Designing a minibinder against a YD repeat-containing protein

The binder covers a broad surface of strands, loops and short helical turns on a YD repeat-containing protein from Hymenobacteraceae, where exposed hydrophobic side chains lie among polar and charged ones. The target sequence may be a single domain of that protein, and the binder is a helical design of 80 residues.

Target sequence: MKEQITFPAPGESLTRTITFDGDRVTQISDVLQGQRPTTSTVVYGYNVKGEVISTTLVDPQGLPLEAFAFEHDANGLVKKVDWYNKKQNPGSPQLALYATKEYTYTDKKLINVKNWLVTGSPRLLLNDFNFTYDAKGNVTQVHEYRVLGYIDNNPDNYNDIVINVTYTYDDKMNPYKESWYMKYLPTGLFIPGLSQNNIVATTSATTLEGTKKGPGANFNTNMYNFTNTTTYAYTDKGRPNTATYSGGSVRTFTYKCE

Starting binder: DRKEEILDVLQGFFARYMQEFGGYDPYFDDFIQELFDGLDTDDDFDLEEFLEDFLDDNPDFYDPFHRSFLRRFRRRVDRL

The two are predicted to dock like this:
Amino acid sequence: MKEQITFPAPGESLTRTITFDGDRVTQISDVLQGQRPTTSTVVYGYNVKGEVISTTLVDPQGLPLEAFAFEHDANGLVKKVDWYNKKQNPGSPQLALYATKEYTYTDKKLINVKNWLVTGSPRLLLNDFNFTYDAKGNVTQVHEYRVLGYIDNNPDNYNDIVINVTYTYDDKMNPYKESWYMKYLPTGLFIPGLSQNNIVATTSATTLEGTKKGPGANFNTNMYNFTNTTTYAYTDKGRPNTATYSGGSVRTFTYKCE
Amino acid sequence: DRKEEILDVLQGFFARYMQEFGGYDPYFDDFIQELFDGLDTDDDFDLEEFLEDFLDDNPDFYDPFHRSFLRRFRRRVDRL
């Protein structure tokens, strides 16, 4: 499958290309078109059993910028993701472990993700996500507890927020439902990969909650309060060929076997 | 005043990023928090200097989604 996002700004688009070797994804390339084109590539690493154990973001010269390491449970579901990056030493060619996500499932559905900062001891909570599903298997709500950063690098001094995102859906099959490789692109949580249908509306709302109110208490929570809508056009097989976003961007899907 | 205009632009771009990306990205959250802190505490805040420093400290913020966001955000702020 090939995707393109056309932005409201003139002449700018983003194209995602997935490369296969047999049934294995070898890489995913993103190309930003415009005045100064940018290319990034995520390279997939496998163990001898054929499980994805790593994804690595590389620059155009093939140098690693970040990497993710994956552990799977006995059911083959991702249970742990280690994030390696350069945030602790930006000038180094070496990546260092920065954060760890822990995944929890009920009936093979992802119900919780905890994200931990692991640069020191003890580890510090960054995010706690909880997922709610409807009877069709769509994620209808994500409840997130988030720490808005640790003030003065003090683990006992932080502000926090609760973010609730709700989703509504069409009745058509999601193009990402059969895209098993999308769960290994963990730059963020990818809600379409957890759902059955296509998102038509997203509503995000916040409250302040916490034990401390320092400089982070001035953080503008309004940025997390919004509503988005998406309109689709479909192929004859009922798959999206375009998604038009309320913000003005347009995503185009190209399917190889249609 | 200027701070509020920049934050309004940021809110609109964050909502768009959530649609385009399909989720949350901790790098983006760090960017937003650092930008807000700079705007709130520095009367002489310079967006170009902030962006240069942020990218120097976060070389893995190289992803085309992040780069496109930064270009569009900066361009919109320049029109204020």

Every structure here is computed, and every binding outcome is inferred from those structures without measurement. Each variant is compared with the parent sequence, the best design up to that point. Replacements are always in the binder, and the residues they contact belong to the target.

1. Arg72Met changes a helix 4 arginine that rests against target Phe7. The replacement is predicted to weaken binding greatly. The variant has no reliably placed complex, so its contacts cannot be read. Arginine's charge or its flat end group may matter beside this aromatic ring, but the lone packing contact does not explain so large a loss.

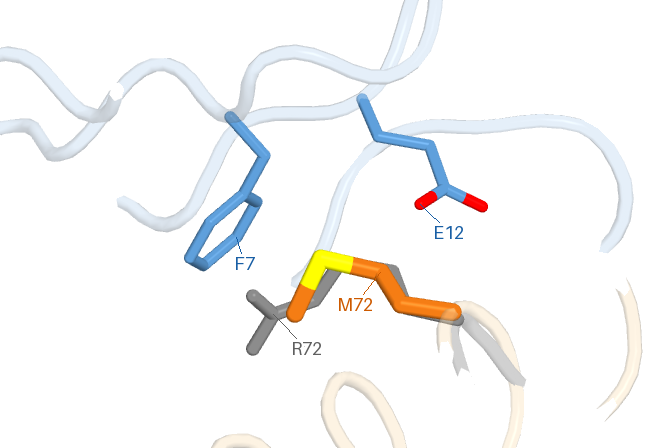
Arg72Met is overlaid on the parent's pose near target Phe7 and Glu12, with the old side chain gray, the new one orange and target residues blue. Dashes in these pictures mark polar contacts in a single prediction; the text follows the consensus of the predictions, so the two can differ.

2. Gln19Ala/Tyr24Pro/Tyr62Phe alters helix 1 and two loops. Gln19 hydrogen-bonds to target Thr229 and Thr230, Tyr24 lies on Phe129 and Val165 while pairing its backbone with Leu189, and Tyr62 touches Asp59, Pro60 and Leu65. The variant is predicted to bind about as strongly as the parent sequence. Ala19 loses the hydrogen bonds and Phe62 retains only Leu65, while Pro24 keeps the backbone pairing and packs against Phe129, Leu189 and Ile191. The lost contacts may be minor, or the proline may compensate.

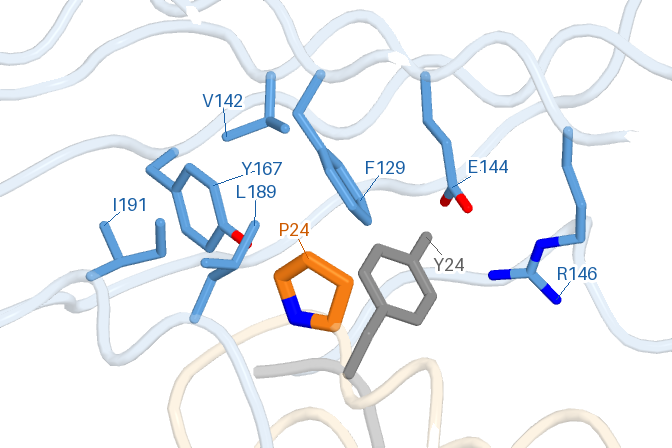
Tyr24Pro is shown with target Phe129, Leu189 and Ile191.

3. Tyr62Lys replaces the loop tyrosine lying against target Asp59, Pro60 and Leu65. The binder shows a predicted gain in affinity, and this variant becomes the parent sequence. Lys62 only grazes Thr38, and binder Arg75 trades its salt bridge with Glu12 for packing on Pro10. These contacts do not explain the gain, though they suggest that the aromatic ring is dispensable.

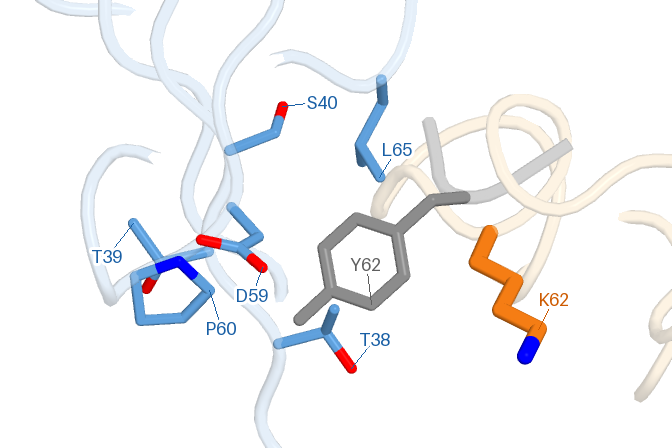
Tyr62Lys is shown with target Thr38, Asp59, Pro60 and Leu65.

4. Gln19Asp shortens a helix 1 side chain that hydrogen-bonds to target Thr229, Thr230, Ser246 and Gly247. Carrying it, the binder is expected to attach with about equal firmness, so Gln19 stays. Asp19 bonds to Asn228 instead and still packs against Tyr245. Together with the alanine result, this suggests that the glutamine's network adds little net strength, perhaps because water can satisfy the same groups.

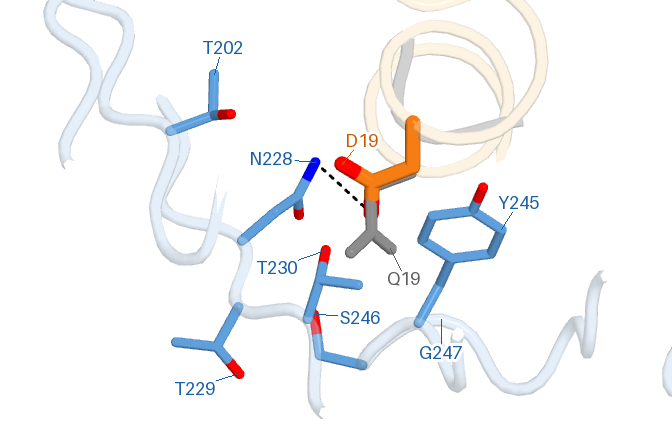
Gln19Asp is shown with target Asn228, Thr230 and Tyr245.

5. Phe36Gln changes a helix 2 ring that sits on the target loop of Asn218, Phe219 and Asn220. The modelled hold on the target tightens, and the replacement is carried forward. Gln36 still packs against Phe219 and Asn220 and adds a hydrogen bond to the Asn220 backbone, while binder Ile32 gains contact with Tyr224. An amide probably suits this partly polar loop because it can both cover the surface and bond to exposed backbone.

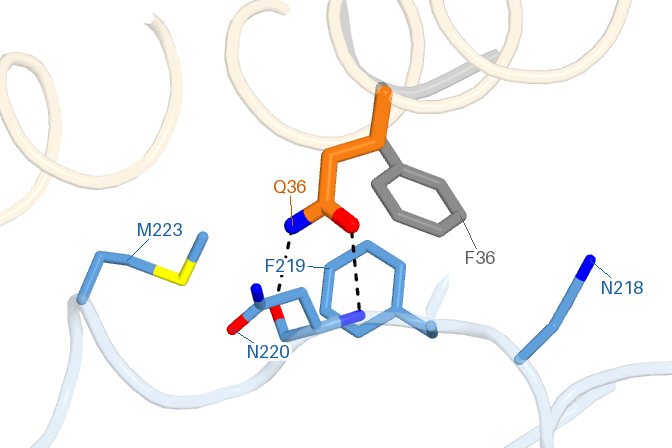
Phe36Gln is shown with target Asn218, Phe219 and Asn220.

6. In Tyr24Arg/Gln33Arg/Gln36Glu/Asp57Asn, the outgoing Tyr24 touches target Asn127, Phe129 and Leu189. Gln33 and Gln36 bond to the backbones of Leu148 and Asn220, and Asp57 in helix 3 is barely in contact. The set is predicted to weaken binding and is dropped. Arg24 forms a salt bridge with Glu144 but loses Phe129 and the Leu189 backbone pairing, and Glu36 loses the Asn220 bond. Both new arginines approach target Arg146, so repulsion may contribute, although no single cause is isolated.

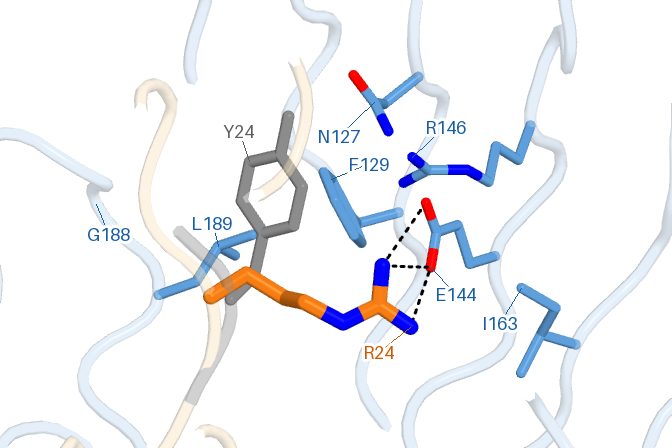
Tyr24Arg is shown with target Phe129, Glu144, Arg146 and Leu189.

7. Arg16Asp/Asp40Asn/Arg67Gln alters helices 1, 2 and 4. Arg16 packs against target Gly247, Asp40 grazes Asn218, and Arg67 grazes Leu32 and Thr38. This variant is computed to bind more strongly and becomes the parent sequence. Asn40 hydrogen-bonds to the Asn218 backbone, while Asp16 and Gln67 make only faint contact. An amide can donate a hydrogen bond where a carboxylate cannot, which is a plausible explanation, but the gain belongs to the set.

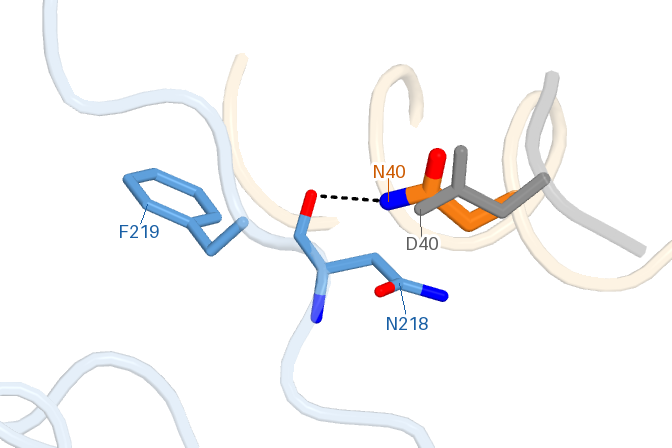
Asp40Asn is shown with target Asn218 and Phe219.

8. In Ala15Gln/Gln19Val/Tyr24Leu/Asp57Val, the outgoing Ala15 sits on target Phe226, Gln19 bonds to Thr229 and Thr230, Tyr24 bonds to Asn127, and Asp57 touches Pro90. The binder shows a predicted loss in affinity, and the parent sequence stands. Val19 and Leu24 keep packing but lose their side-chain hydrogen bonds, and Val57 adds contact with Lys87. Gln15 bonds to the backbones of Asn222 and Met223, while binder Gln11 loses its bonds to Asn222 and Asn225. Since other replacements at 19 and 24 are tolerated, crowding at 15 is a candidate cause.

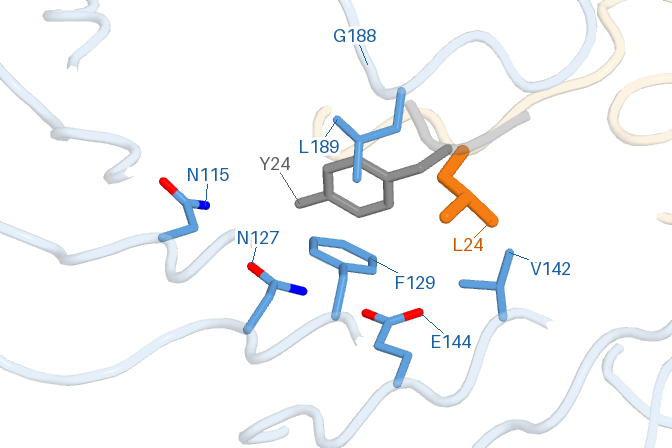
Tyr24Leu is shown with target Asn127, Phe129, Val142 and Leu189.

9. Ser68Ala removes a hydroxyl from helix 4 where it meets target Phe7 and Leu32. The binder is expected to attach about as firmly as before, and Ser68 stays. Ala68 packs against the same pair. The hydroxyl has no hydrogen bond with the target to lose, so either small side chain appears to fit this hydrophobic spot.

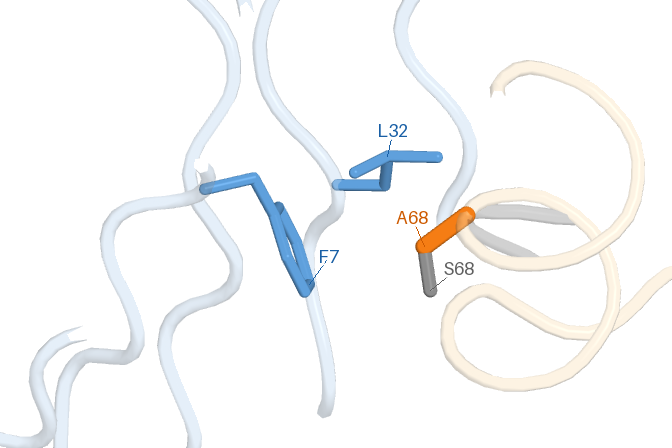
Ser68Ala is shown with target Phe7 and Leu32.

10. Gln11Met/Glu20Lys/Phe65Ser alters helices 1 and 4. Gln11 bonds to the backbones of target Asn222 and Asn225, Glu20 bonds to Ser249 and Arg251, and Phe65 covers Ile5, Leu14, Arg16 and Asp30. The predicted hold loosens, and the set is dropped. Met11 packs without hydrogen bonds, Lys20 keeps the glutamate's contacts, and Ser65 scarcely reaches Leu14. Binder Gly22 also loses its backbone pairing with Ile191. Removing the large ring is a likely cost, though the other replacements may share responsibility.

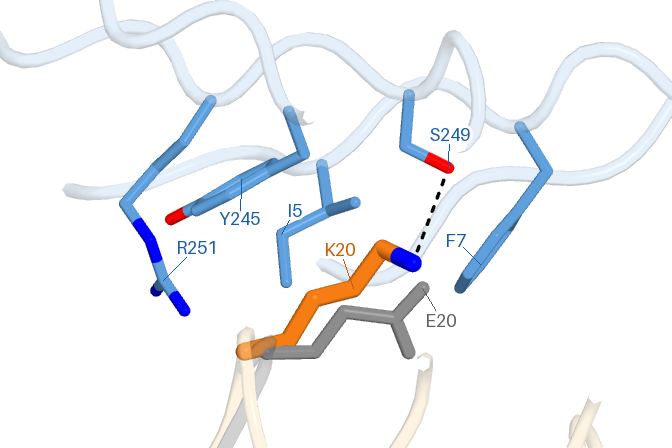
Glu20Lys is shown with target Phe7, Tyr245, Ser249 and Arg251.

11. Met18Tyr changes a helix 1 residue that lies on target Phe226. It has essentially no predicted effect on binding, and Met18 stays. Tyr18 keeps Phe226, reaches Val165 and hydrogen-bonds to Tyr167. There appears to be room for a ring, but the new bond may only repay the cost of taking the hydroxyl out of water.

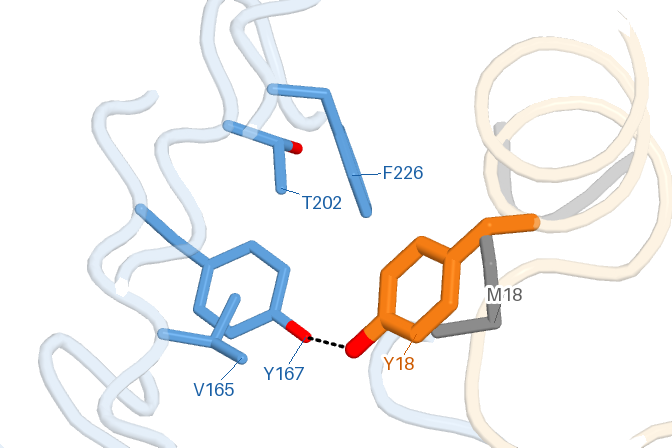
Met18Tyr is shown with target Val165, Tyr167 and Phe226.

12. Gln11Lys replaces the helix 1 amide that bonds to the backbones of target Asn222 and Asn225. The variant is modelled to bind about as strongly as the parent sequence, which is retained. Lys11 still packs against Asn222 and Met223 and keeps the Asn225 bond. A long side chain with a donor at its tip seems sufficient, even without the Asn222 bond.

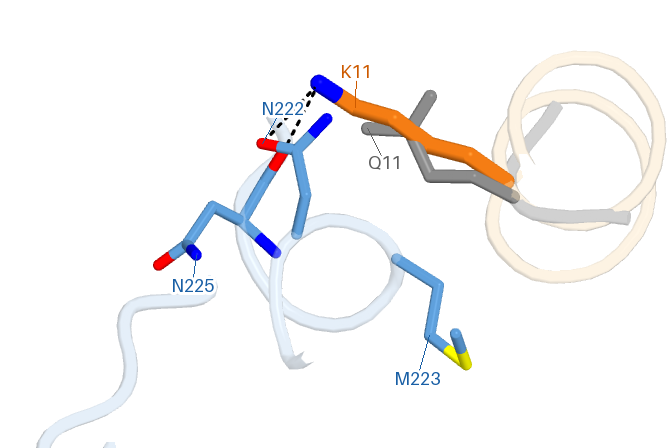
Gln11Lys is shown with target Asn222, Met223 and Asn225.

13. Tyr27Phe/Gln33Val/Asp60Glu/Pro64Ser alters helix 2, a loop and helix 4. Tyr27 touches target Glu66, Trp83 and Lys87, Gln33 bonds to Leu148, Asp60 sits near the like-charged Glu66, and Pro64 lies against Leu14, Asp30 to Leu32, and Thr38 to Ser40. The binder shows a predicted gain in affinity, and the whole set is carried forward. Phe27 makes no lasting contact, while Glu60 reaches Trp83 and forms a salt bridge with Lys87. Val33 packs against Leu148 and Phe219, and Ser64 hydrogen-bonds to Asp30, Thr38, Thr39 and Ser40. Serine offers donors that proline lacks, and glutamate reaches farther than aspartate. Either could help, but their effects are not separated.

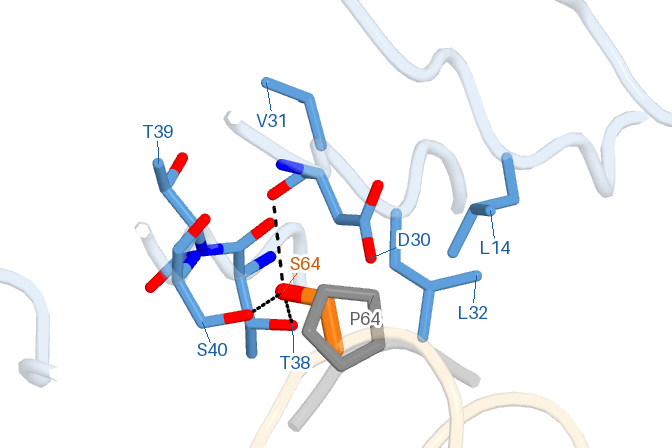
Pro64Ser is shown with target Asp30, Thr38, Thr39 and Ser40.

14. Gln67Leu changes a helix 4 residue that only brushes target Leu32. The binder is predicted to attach with much the same firmness, so Gln67 stays. Leu67 merely brushes Thr38, and binder Arg71 loses contact with Leu32. The position is probably too peripheral for a hydrophobic side chain to bury useful surface.

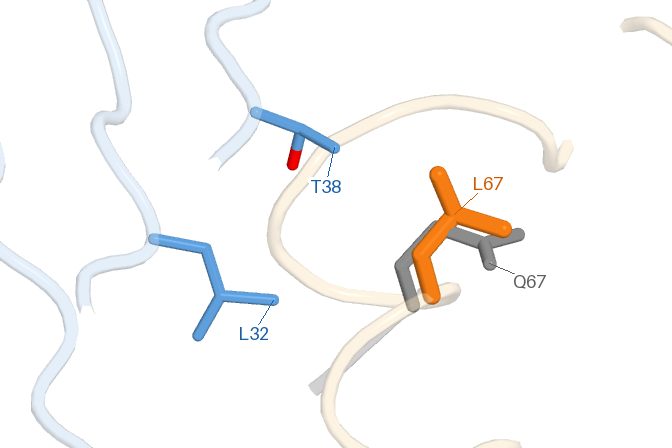
Gln67Leu is shown with target Leu32 and Thr38.

15. Asp63Asn neutralizes a loop residue that rests on target Leu57. The computed hold is essentially unchanged, and Asp63 stays. Asn63 makes the same contact, although binder Phe61 loses its contact with Trp83. Neither side chain has a charged partner on the target, which may be why the charge matters little.

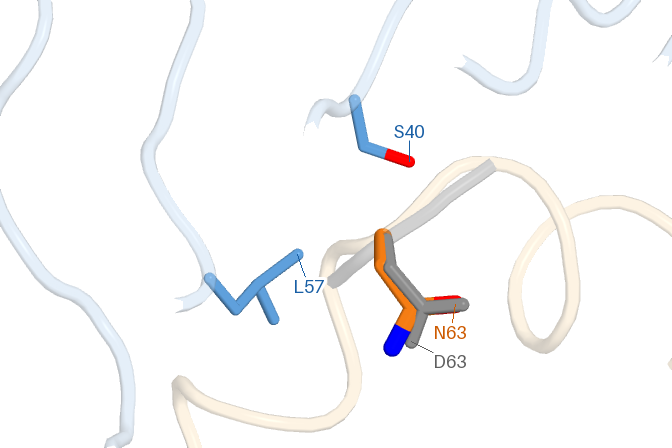
Asp63Asn is shown with target Ser40 and Leu57.

16. Asp16Gln/Tyr24Arg/Asp25Asn/Pro59Tyr alters helix 1 and two loops. Asp16 and Asp25 hardly contact the target, Tyr24 bonds to Asn127 and covers Phe129, and Pro59 touches Lys86 and Pro90. The set is predicted to weaken binding and is not kept. Gln16 and Asn25 remain marginal, and Tyr59 retains only Lys86. Arg24 pairs with Glu144 and keeps the Leu189 backbone bond, but again leaves Phe129 and approaches Arg146. The repeated pattern suggests that arginine suits this site poorly, although it is never tested alone.

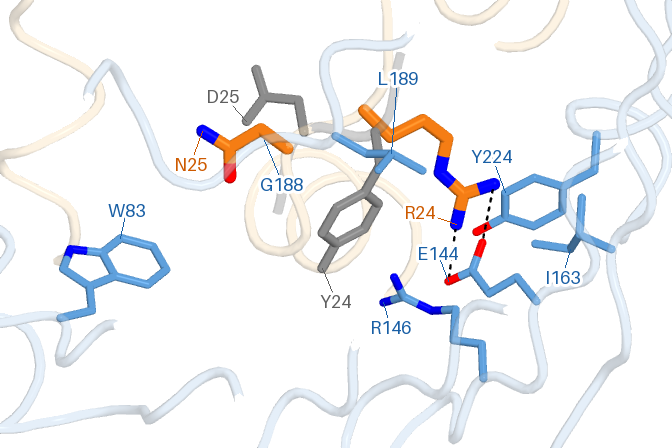
Tyr24Arg and Asp25Asn are shown with target Glu144, Arg146, Gly188 and Leu189.

17. In Ala15Asp/Asn58Trp/Ser68Asn, the outgoing Ala15 sits on target Phe226, the loop residue Asn58 hydrogen-bonds to Lys87, and Ser68 meets Phe7 and Leu32. The variant is predicted to bind far less strongly and is dropped. Asp15 bonds to Asn228 but puts a charge against Phe226, and Asn68 puts a larger polar group against Phe7 and Leu32. Trp58 packs against Trp83 and Lys87 without the hydrogen bond, while binder Glu60 loses its packing on both. Burying polar groups and displacing Glu60 are both possible causes.

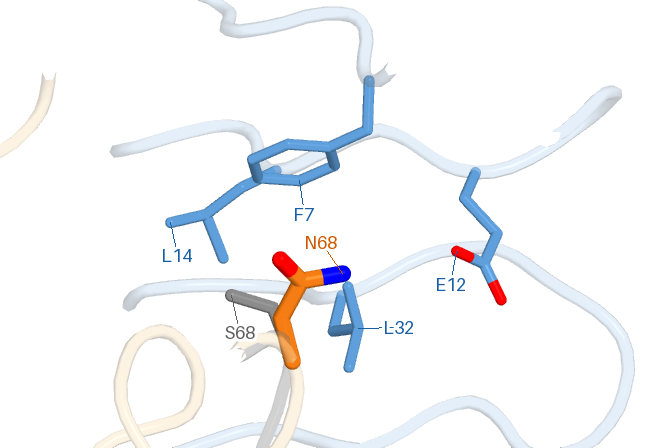
Ser68Asn is shown with target Phe7 and Leu32.

The best design is variant 13, which has a confidently modelled interface and is predicted to bind far better than the starting binder. It carries Arg16Asp/Tyr27Phe/Gln33Val/Phe36Gln/Asp40Asn/Asp60Glu/Tyr62Lys/Pro64Ser/Arg67Gln.

Final binder: DRKEEILDVLQGFFADYMQEFGGYDPFFDDFIVELQDGLNTDDDFDLEEFLEDFLDDNPEFKDSFHQSFLRRFRRRVDRL

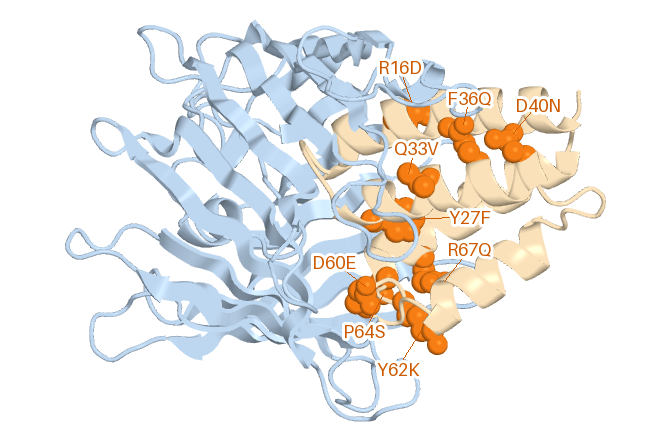
The final complex is shown with the target pale blue, the binder pale orange and the side chains that differ from the start as orange spheres.

The predictions favor a binder that covers the target's hydrophobic patches and hydrogen-bonds to the exposed backbone beside them. Binder Phe14, Ala15, Met18 and Ile32 cover the patch formed by target Met223, Tyr224 and Phe226, and binder Gly22 and Tyr24 pair with the backbones of Ile191 and Leu189. Position 24 appears to need an uncharged side chain on Phe129. Helix 4 is favored with Phe65 on Leu14, a small residue at 68 and Arg72 on Phe7.

Among polar contacts, the clearest support is for glutamine at binder position 36, against the target loop from Asn218 to Asn220. Asn40 beside that loop, Glu60 at Lys87 and Ser64 at the Thr38 to Ser40 strand are favored as members of sets. Lysine is preferred to tyrosine at 62, while positions 11, 18, 19, 63 and 67 each tolerate an alternative without predicted gain.

The predictions argue most directly against methionine at binder position 72. Less certainly, they disfavor positive charge near target Arg146, larger polar residues at binder positions 15 and 68, a bulky ring at 58 and loss of the ring at 65.